# Reading a Binder Interface: ADP-ribose Pyrophosphatase

Target, ADP-ribose pyrophosphatase: MTYRNPTPTVDIIIELIDRPARPIVLIERKNPPFGWAIPGGFVDYGESVETAAIREAKEETGLEIELIEQFYVYSDPNRDPRQHTLSVVFLAMAIGEPQAADDAKNLELFEPWQIPQNLCFDHDRILKDYWRYRHYKIRPQIDN

Starting binder, the first template: GSSSLAAFEAMLGDPRTPEGRARRFLFRQVRNLVRAARSGKASDVQRRTLLRILREDPDLRNYFAQ

Modelled complex:
Amino acid sequence: MTYRNPTPTVDIIIELIDRPARPIVLIERKNPPFGWAIPGGFVDYGESVETAAIREAKEETGLEIELIEQFYVYSDPNRDPRQHTLSVVFLAMAIGEPQAADDAKNLELFEPWQIPQNLCFDHDRILKDYWRYRHYKIRPQIDN
Amino acid sequence: GSSSLAAFEAMLGDPRTPEGRARRFLFRQVRNLVRAARSGKASDVQRRTLLRILREDPDLRNYFAQ
């Protein structure tokens, strides 16, 4: 019997704390789905979600991060048009100069009020939840 | 002494707050950059980051200038 499980991923909201307003890092995707995304990726077999988050942040942005907290898990079966994924989202901090990976089109810093319109996956929901939490300390609500 | 420690702790803030945690993280990262620069092992990017931070942060600049 073969099990068919959702694929675990991580996404990392990285605050650059050496700049005013502590902007976050977003990447622009080079391949479909096109648009901006939170840095992240699949969890490799044999690694924890924390290890995956640190590794993916380094691969995607070149940044050495410190994890602040495991923010929330986003698991709508339709969130990723490619396959059934779930994402463990982390908040993290870093300093320095992020650099886009070769497989990304671009990398930019966004301040809290500058969320781009063309966000991939469910990242528009994730960032809305993050700004509410950052400003009002209101955590995401459980899906009904 | 204790006044020295109090001044240092006041520079970094309360470790239980998000601001104090971020400030303490910044301090540790700048300390690592200073060590790398002093040993001749800092990359060009690391040196530029260090100089930018110290230019903009008088408390850190004063602490590491000594």

The structures here are computed models, and every change in binding is likewise a prediction, not a measurement.

## The helix 2 face

Are L5E, F8K and F25M, made together, harmful or helpful?

Result: Harmful, apparently, and by a wide margin, so the template stays as it is. Positions 5 and 8, in helix 1, have no steady target contact before or after. In helix 2, F25 packs on the target's I17, E66, M93 and A94; M25 keeps all but A94. Binder V45 also loses its contact with the target's E97. These small contact changes don't account for so large a predicted drop.

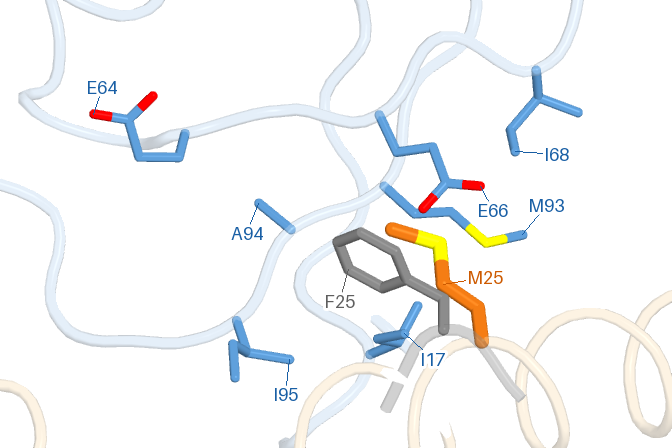
Close-up of F25M, with the old side chain gray, the new one orange and target residues including I17, E66, M93 and A94 blue. In every panel, a dashed line is a polar contact in that particular model; the discussion ignores those that don't recur across predictions.

Say we engineer F25M and V45A into the binder. Gain, loss, or no real change in binding?

Result: Loss, by prediction, and the template is kept. M25 again holds I17, E66 and M93 but not A94. In helix 3, V45 packs on the target's E97, while A45 has no steady contact. The smaller side chain probably leaves a gap there. Binder A22, L26 and T49 pick up contacts with M93, D18 and G96, but these don't rescue the variant.

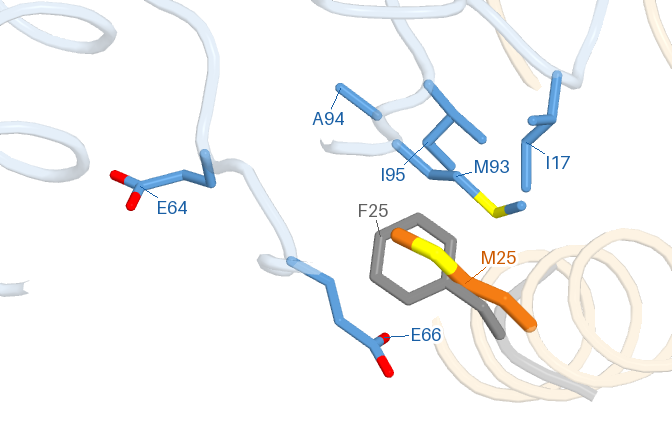
Close-up of F25M beside the target's I17, E66, M93 and A94.

Indicate whether R21H, R28Q and Q29N together raise, lower, or preserve binding to the target.

Result: They lower it, the model predicts, and the template is unchanged. All three sit in helix 2. H21 gains an H-bond to the target's E66 and packs on M93, where R21 has only loose contact. N29 still packs on I95, as Q29 does. R28, however, forms a salt bridge with E66, and Q28 has no steady contact. Losing that charge pairing is a likely cost, though the three mutations aren't separated.

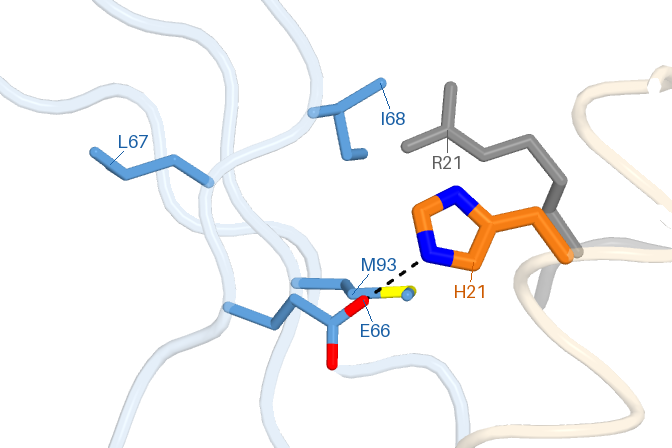
Close-up of R21H beside the target's E66, L67, I68 and M93.

## Helix 3 and the start of helix 2

After V45N, T49H and I53F, how well does this binder bind?

Result: Probably much less well than before, so the template stands. In the template these helix 3 residues lie along the target's 95–97 loop and D18: V45 packs on E97, I53 packs on D18, and T49 sits loosely between them. The variant's predicted placement is too uncertain to read new contacts from, so the model can't say which mutation does the damage.

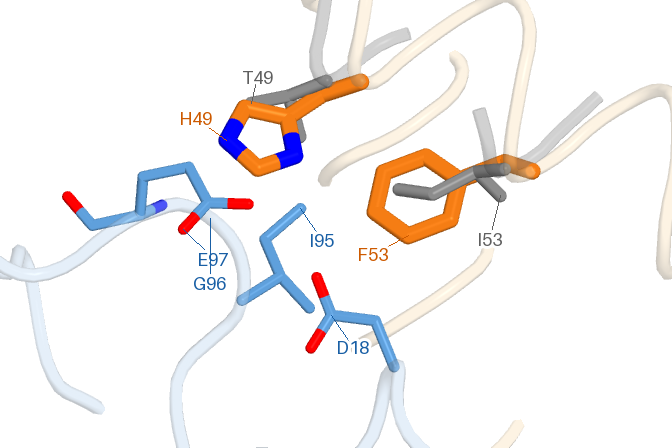
Close-up of T49H and I53F beside the target's D18, I95, G96 and E97.

Predict the outcome of P18L and F25M on complex formation with the target.

Result: Complex formation is predicted to be favoured, and both mutations enter the template. P18, at the start of helix 2, has no steady contact; L18 packs on the target's Y133. M25 keeps I17, E66 and M93 and gives up A94. Binder A22 now packs on M93, and L26 on I17 and D18. L18 plausibly helps by offering a greasy surface to an aromatic ring, but the pair isn't tested apart.

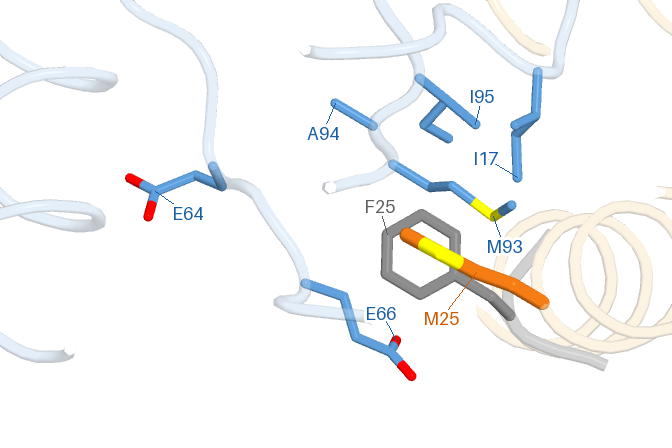
Close-up of F25M beside the target's I17, E66, M93 and A94.

Are E19R and M25D harmful or helpful?

Result: Harmful, apparently, and strongly so; neither is kept. In the template, M25 packs on the target's I17, E66 and M93, and E19 lies near the target's R22. The variant has no trustworthy placement, so its contacts can't be read. Charge suggests a reason: D25 would put an acid beside E66, and R19 a positive charge near R22.

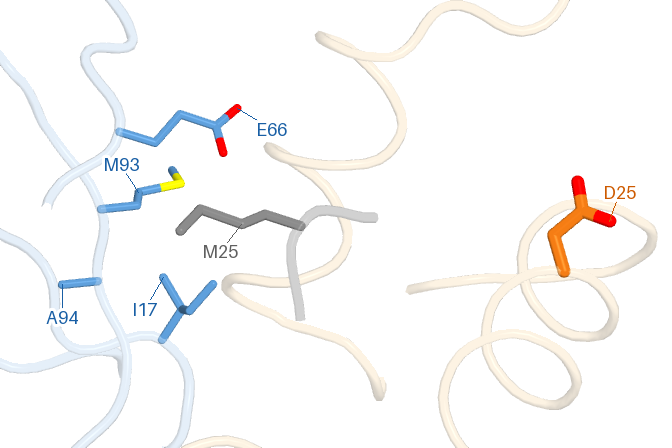
Close-up of M25D, with the variant laid onto the earlier design's pose, beside the target's I17, E66, M93 and A94.

Say we engineer L18V and I53K into the binder. Gain, loss, or no real change in binding?

Result: A large loss, by prediction, and the template holds. L18 packs on the target's Y133 and I53 on its D18. V18 is a shorter greasy residue, while K53 brings a positive charge towards an acid, which might look attractive. The model nevertheless finds no dependable placement, and the contacts don't show which mutation is at fault.

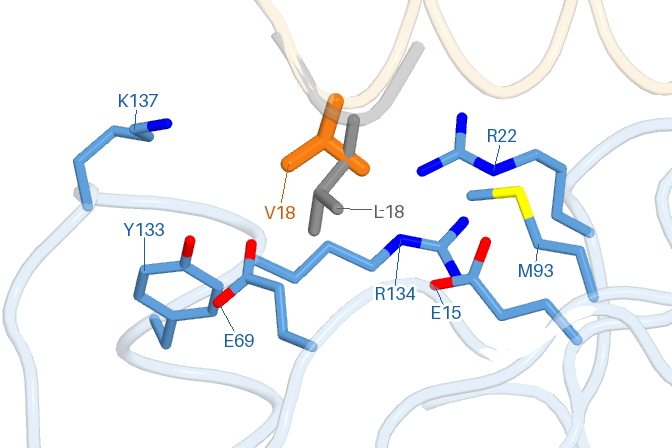
Close-up of L18V, with the variant laid onto the earlier design's pose, beside target residues including R22, M93, Y133 and R134.

## The charged rim

Indicate whether R21K and R52N raise, lower, or preserve binding to the target.

Result: They roughly preserve it, according to the prediction, and the template isn't replaced. R21 makes a salt bridge with the target's E69, packs on I68 and H-bonds to that residue's backbone; K21 only hovers near I68 and M93. In helix 3, R52 makes salt bridges with D18 and E97, and N52 makes no steady contact. Binder T49 also loses an H-bond to E97. With so much given up, the contacts don't explain the level result.

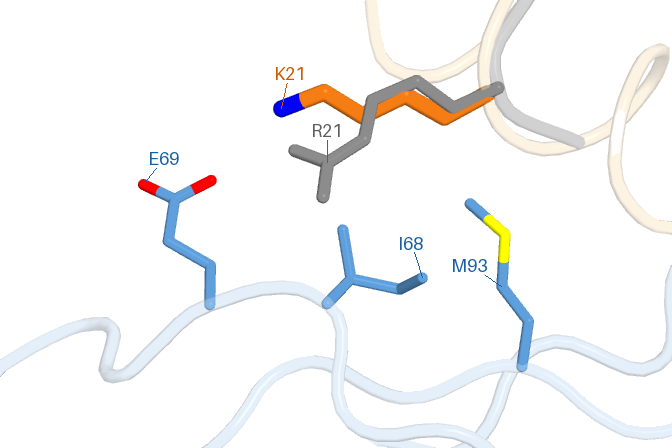
Close-up of R21K beside the target's I68, E69 and M93.

After Q29I, I53R and E56Y, how well does this binder bind?

Result: Probably far less well than before, so the template remains. I29 keeps the contact with the target's I95. R53 gains a salt bridge with D18 and packs on I95, while Y56 finds no steady partner. Meanwhile binder L26 loses I17 and D18, and T49 its H-bond to E97. The new salt bridge apparently doesn't repay what the neighbours lose.

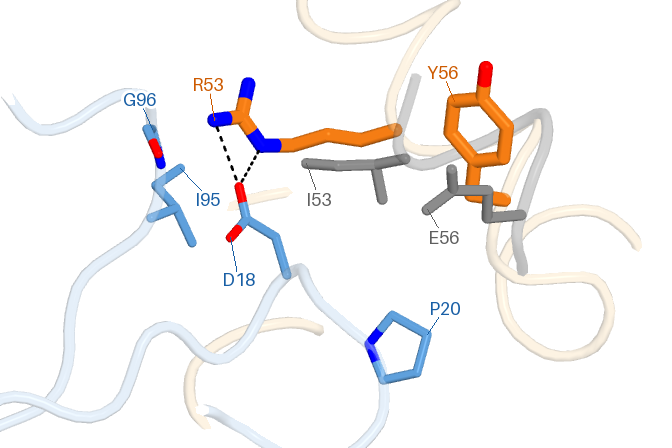
Close-up of I53R and E56Y beside the target's D18, P20, I95 and G96.

Predict the outcome of R21K and I53R on complex formation with the target.

Result: Complex formation is predicted to be strongly disfavoured, and the template is retained. R21 holds the target's I68 and E69, and I53 packs on D18; the variant's own placement is too unsure to describe. R21K held level when paired with R52N, so suspicion leans towards I53R, without proof.

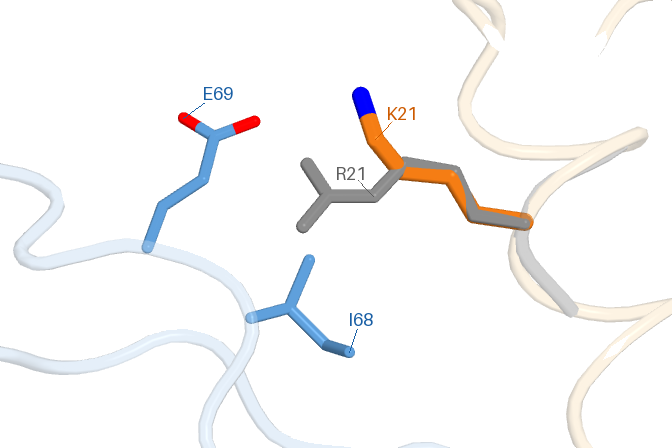
Close-up of R21K, with the variant laid onto the earlier design's pose, beside the target's I68 and E69.

Are L18Y and R52D harmful or helpful?

Result: Harmful, apparently, and severely; the template stays. Y18 looks busy: it H-bonds to the target's E15 and packs on E15, R22, I68 and M93. But the whole pose shifts, and D52 has no steady contact where R52 paired with D18 and E97. An acid facing two acids is a likely source of repulsion, though Y18 may share the blame.

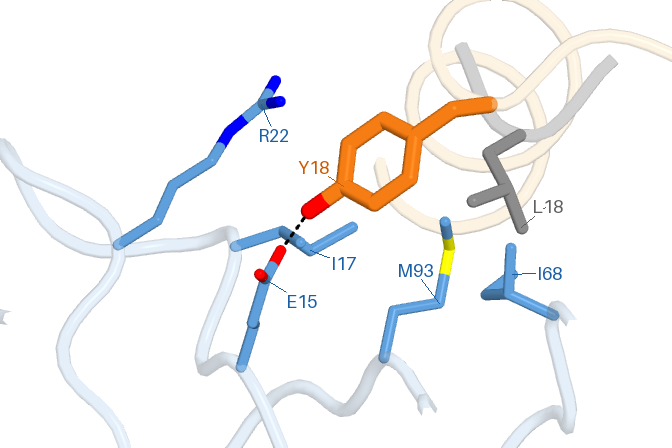
Close-up of L18Y, with the old binder laid onto the new pose, beside the target's E15, I17, R22, I68 and M93.

Say we engineer R16M and R52H into the binder. Gain, loss, or no real change in binding?

Result: Loss, by prediction, and the template carries on. Position 16, in a loop, has no steady contact either way. R52's salt bridges with the target's D18 and E97 vanish, leaving H52 merely near D18, and T49 loses its H-bond to E97. Yet R52N gave up the same salt bridges and held level, so their loss can't be the full explanation.

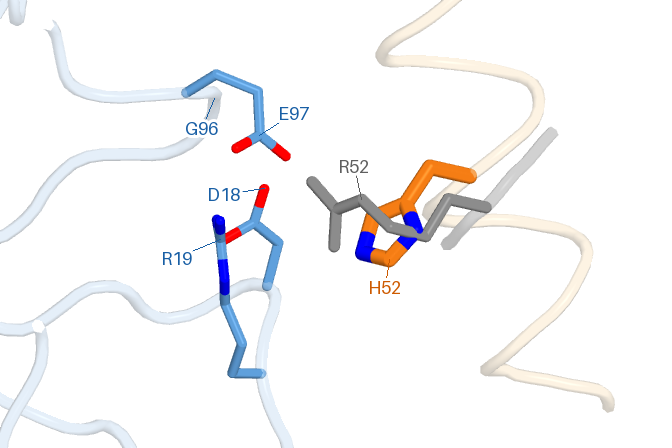
Close-up of R52H beside the target's D18, R19, G96 and E97.

## From helix 2 to helix 4

Indicate whether L26I, R28K and E56D together raise, lower, or preserve binding to the target.

Result: They lower it markedly, the model predicts, and none is adopted. I26 keeps the target's I17 but loses D18. K28 retains a positive charge yet no longer reaches E66, and D56 has no steady contact. Binder R21 picks up a salt bridge with E66, but L18 loses Y133 and A22 loses M93. The loss probably reflects this general loosening, with no single mutation isolated.

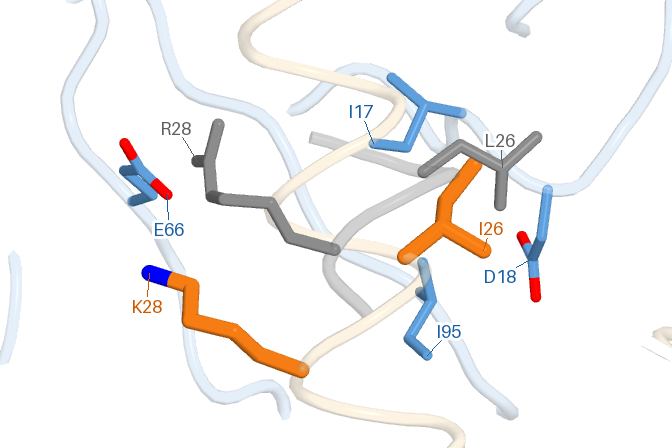
Close-up of L26I and R28K beside the target's I17, D18, E66 and I95.

After V30A, N32R and L60V, how well does this binder bind?

Result: Probably better than before, and all three join the template. None of these positions, two in helix 2 and one in helix 4, steadily touches the target before or after. The changes appear elsewhere: binder R48 gains a salt bridge with the target's E97, and T49 packs on I95 and G96, while T49's H-bond to E97 and R52's to the backbone of D18 disappear. Any benefit must be indirect, and the contacts don't show how it arises.

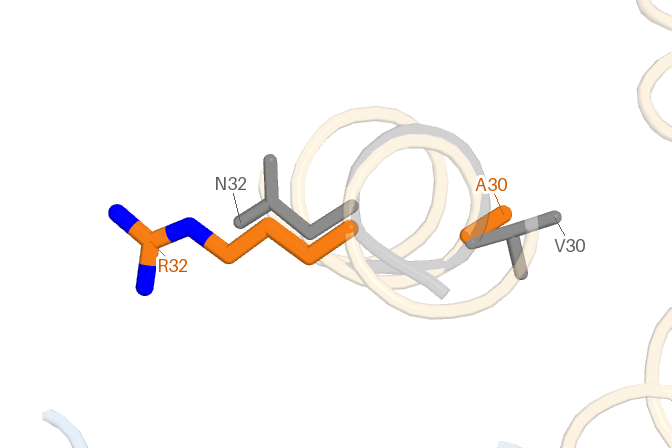
Close-up of V30A and N32R, with no target residue close enough to be drawn.

Predict the outcome of L18P, V34I and T49L on complex formation with the target.

Result: Complex formation is predicted to be heavily disfavoured, so the template is untouched. L18 now packs on the target's L91, M93, Y133 and R134, and T49 on I95 and G96; V34 touches nothing. The variant has no reliable placement. Restoring P18 probably sacrifices greasy contact, but L49 could matter as well.

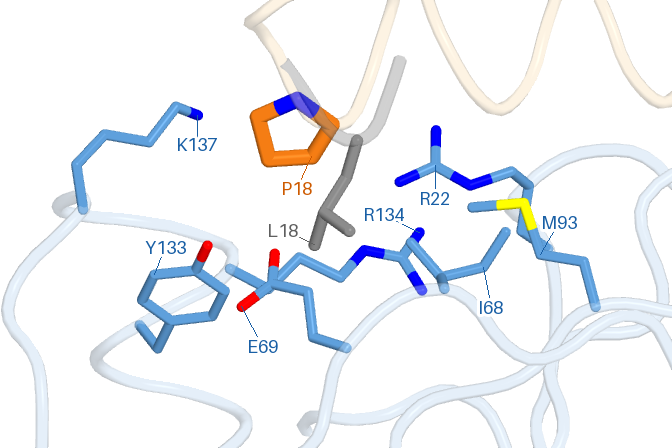
Close-up of L18P, with the variant laid onto the earlier design's pose, beside target residues including M93, Y133 and R134.

## Both helices around the 17–22 loop

Are E9I and E56V harmful or helpful?

Result: Helpful, apparently, and both are carried forward. I9, in helix 1, has no steady contact, like E9. In helix 3, E56 packs on the target's P20, while V56 packs on D18, R19 and P20. Removing a negative charge beside D18 is a plausible benefit. Binder R52 also gains an H-bond to the backbone of G96, though L18 loses Y133 and I53 loses D18.

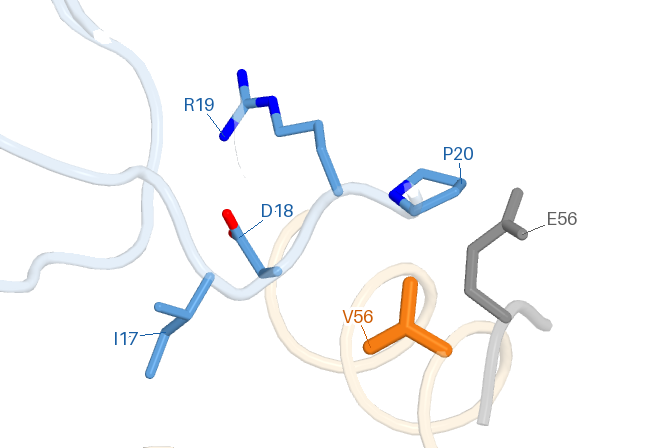
Close-up of E56V beside the target's I17, D18, R19 and P20.

Say we engineer A22W and R48K into the binder. Gain, loss, or no real change in binding?

Result: A large loss, by prediction, and the template stands. K48 keeps R48's salt bridge with the target's E97. W22 packs on the target's I17, R22 and M93, one more residue than A22 reaches. But binder L18 loses M93 and R134, and E19 loses its salt bridge with R22. The bulky ring probably crowds its neighbours out.

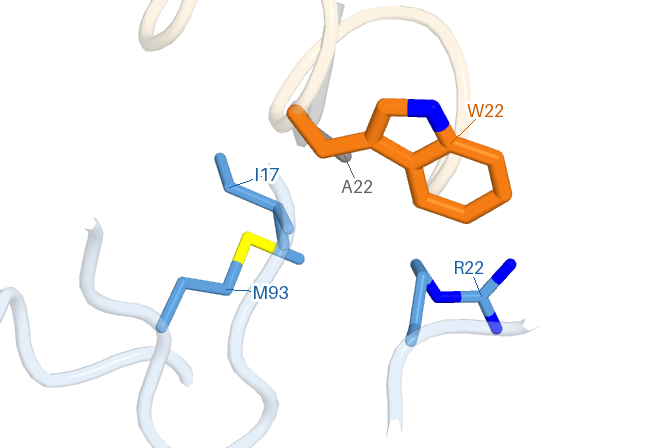
Close-up of A22W beside the target's I17, R22 and M93.

## The final design

The best design is the last template, carrying P18L, F25M, V30A, N32R, L60V, E9I and E56V. It is predicted to bind far better than the starting binder.

Final binder: GSSSLAAFIAMLGDPRTLEGRARRMLFRQARRLVRAARSGKASDVQRRTLLRILRVDPDVRNYFAQ

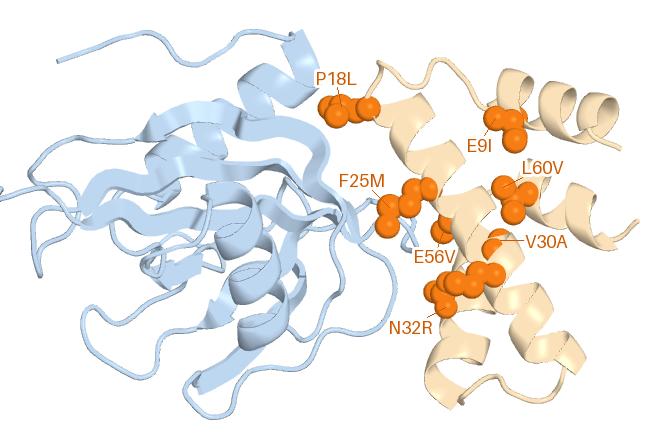
The whole final complex, with the target pale blue, the binder pale orange and the side chains that differ from the start shown as orange spheres.

## What this target wants from a binder

The predictions favor a greasy strip on helix 2 flanked by positive charge. Positions 18, 22, 25 and 26 meet the target's I17 and M93 region: L18, M25 and L26 suit it, and position 22 seems to want something small. An acid at 25 is best avoided. M25 appears in both better and worse variants, so its own effect is unsettled.

Arginines answer the target's acids. R28 pairs with E66, and neither Q28 nor K28 keeps that contact. R21 reaches the same strand, though lysine may be tolerated. R48 and R52 face E97, with R52 also meeting D18; asparagine at 52 held level once, but an acid there looks risky.

On helix 3, the predictions favor V45 against E97, T49 against I95 and G96, and an uncharged V56 beside D18 and P20. Leave I53 alone: phenylalanine, lysine and arginine all appear in strongly losing variants, though never by themselves.

Finally, count more than new contacts. Several variants gain a salt bridge or a larger packing surface and still fare worse in the model, often as neighbouring residues lose their hold.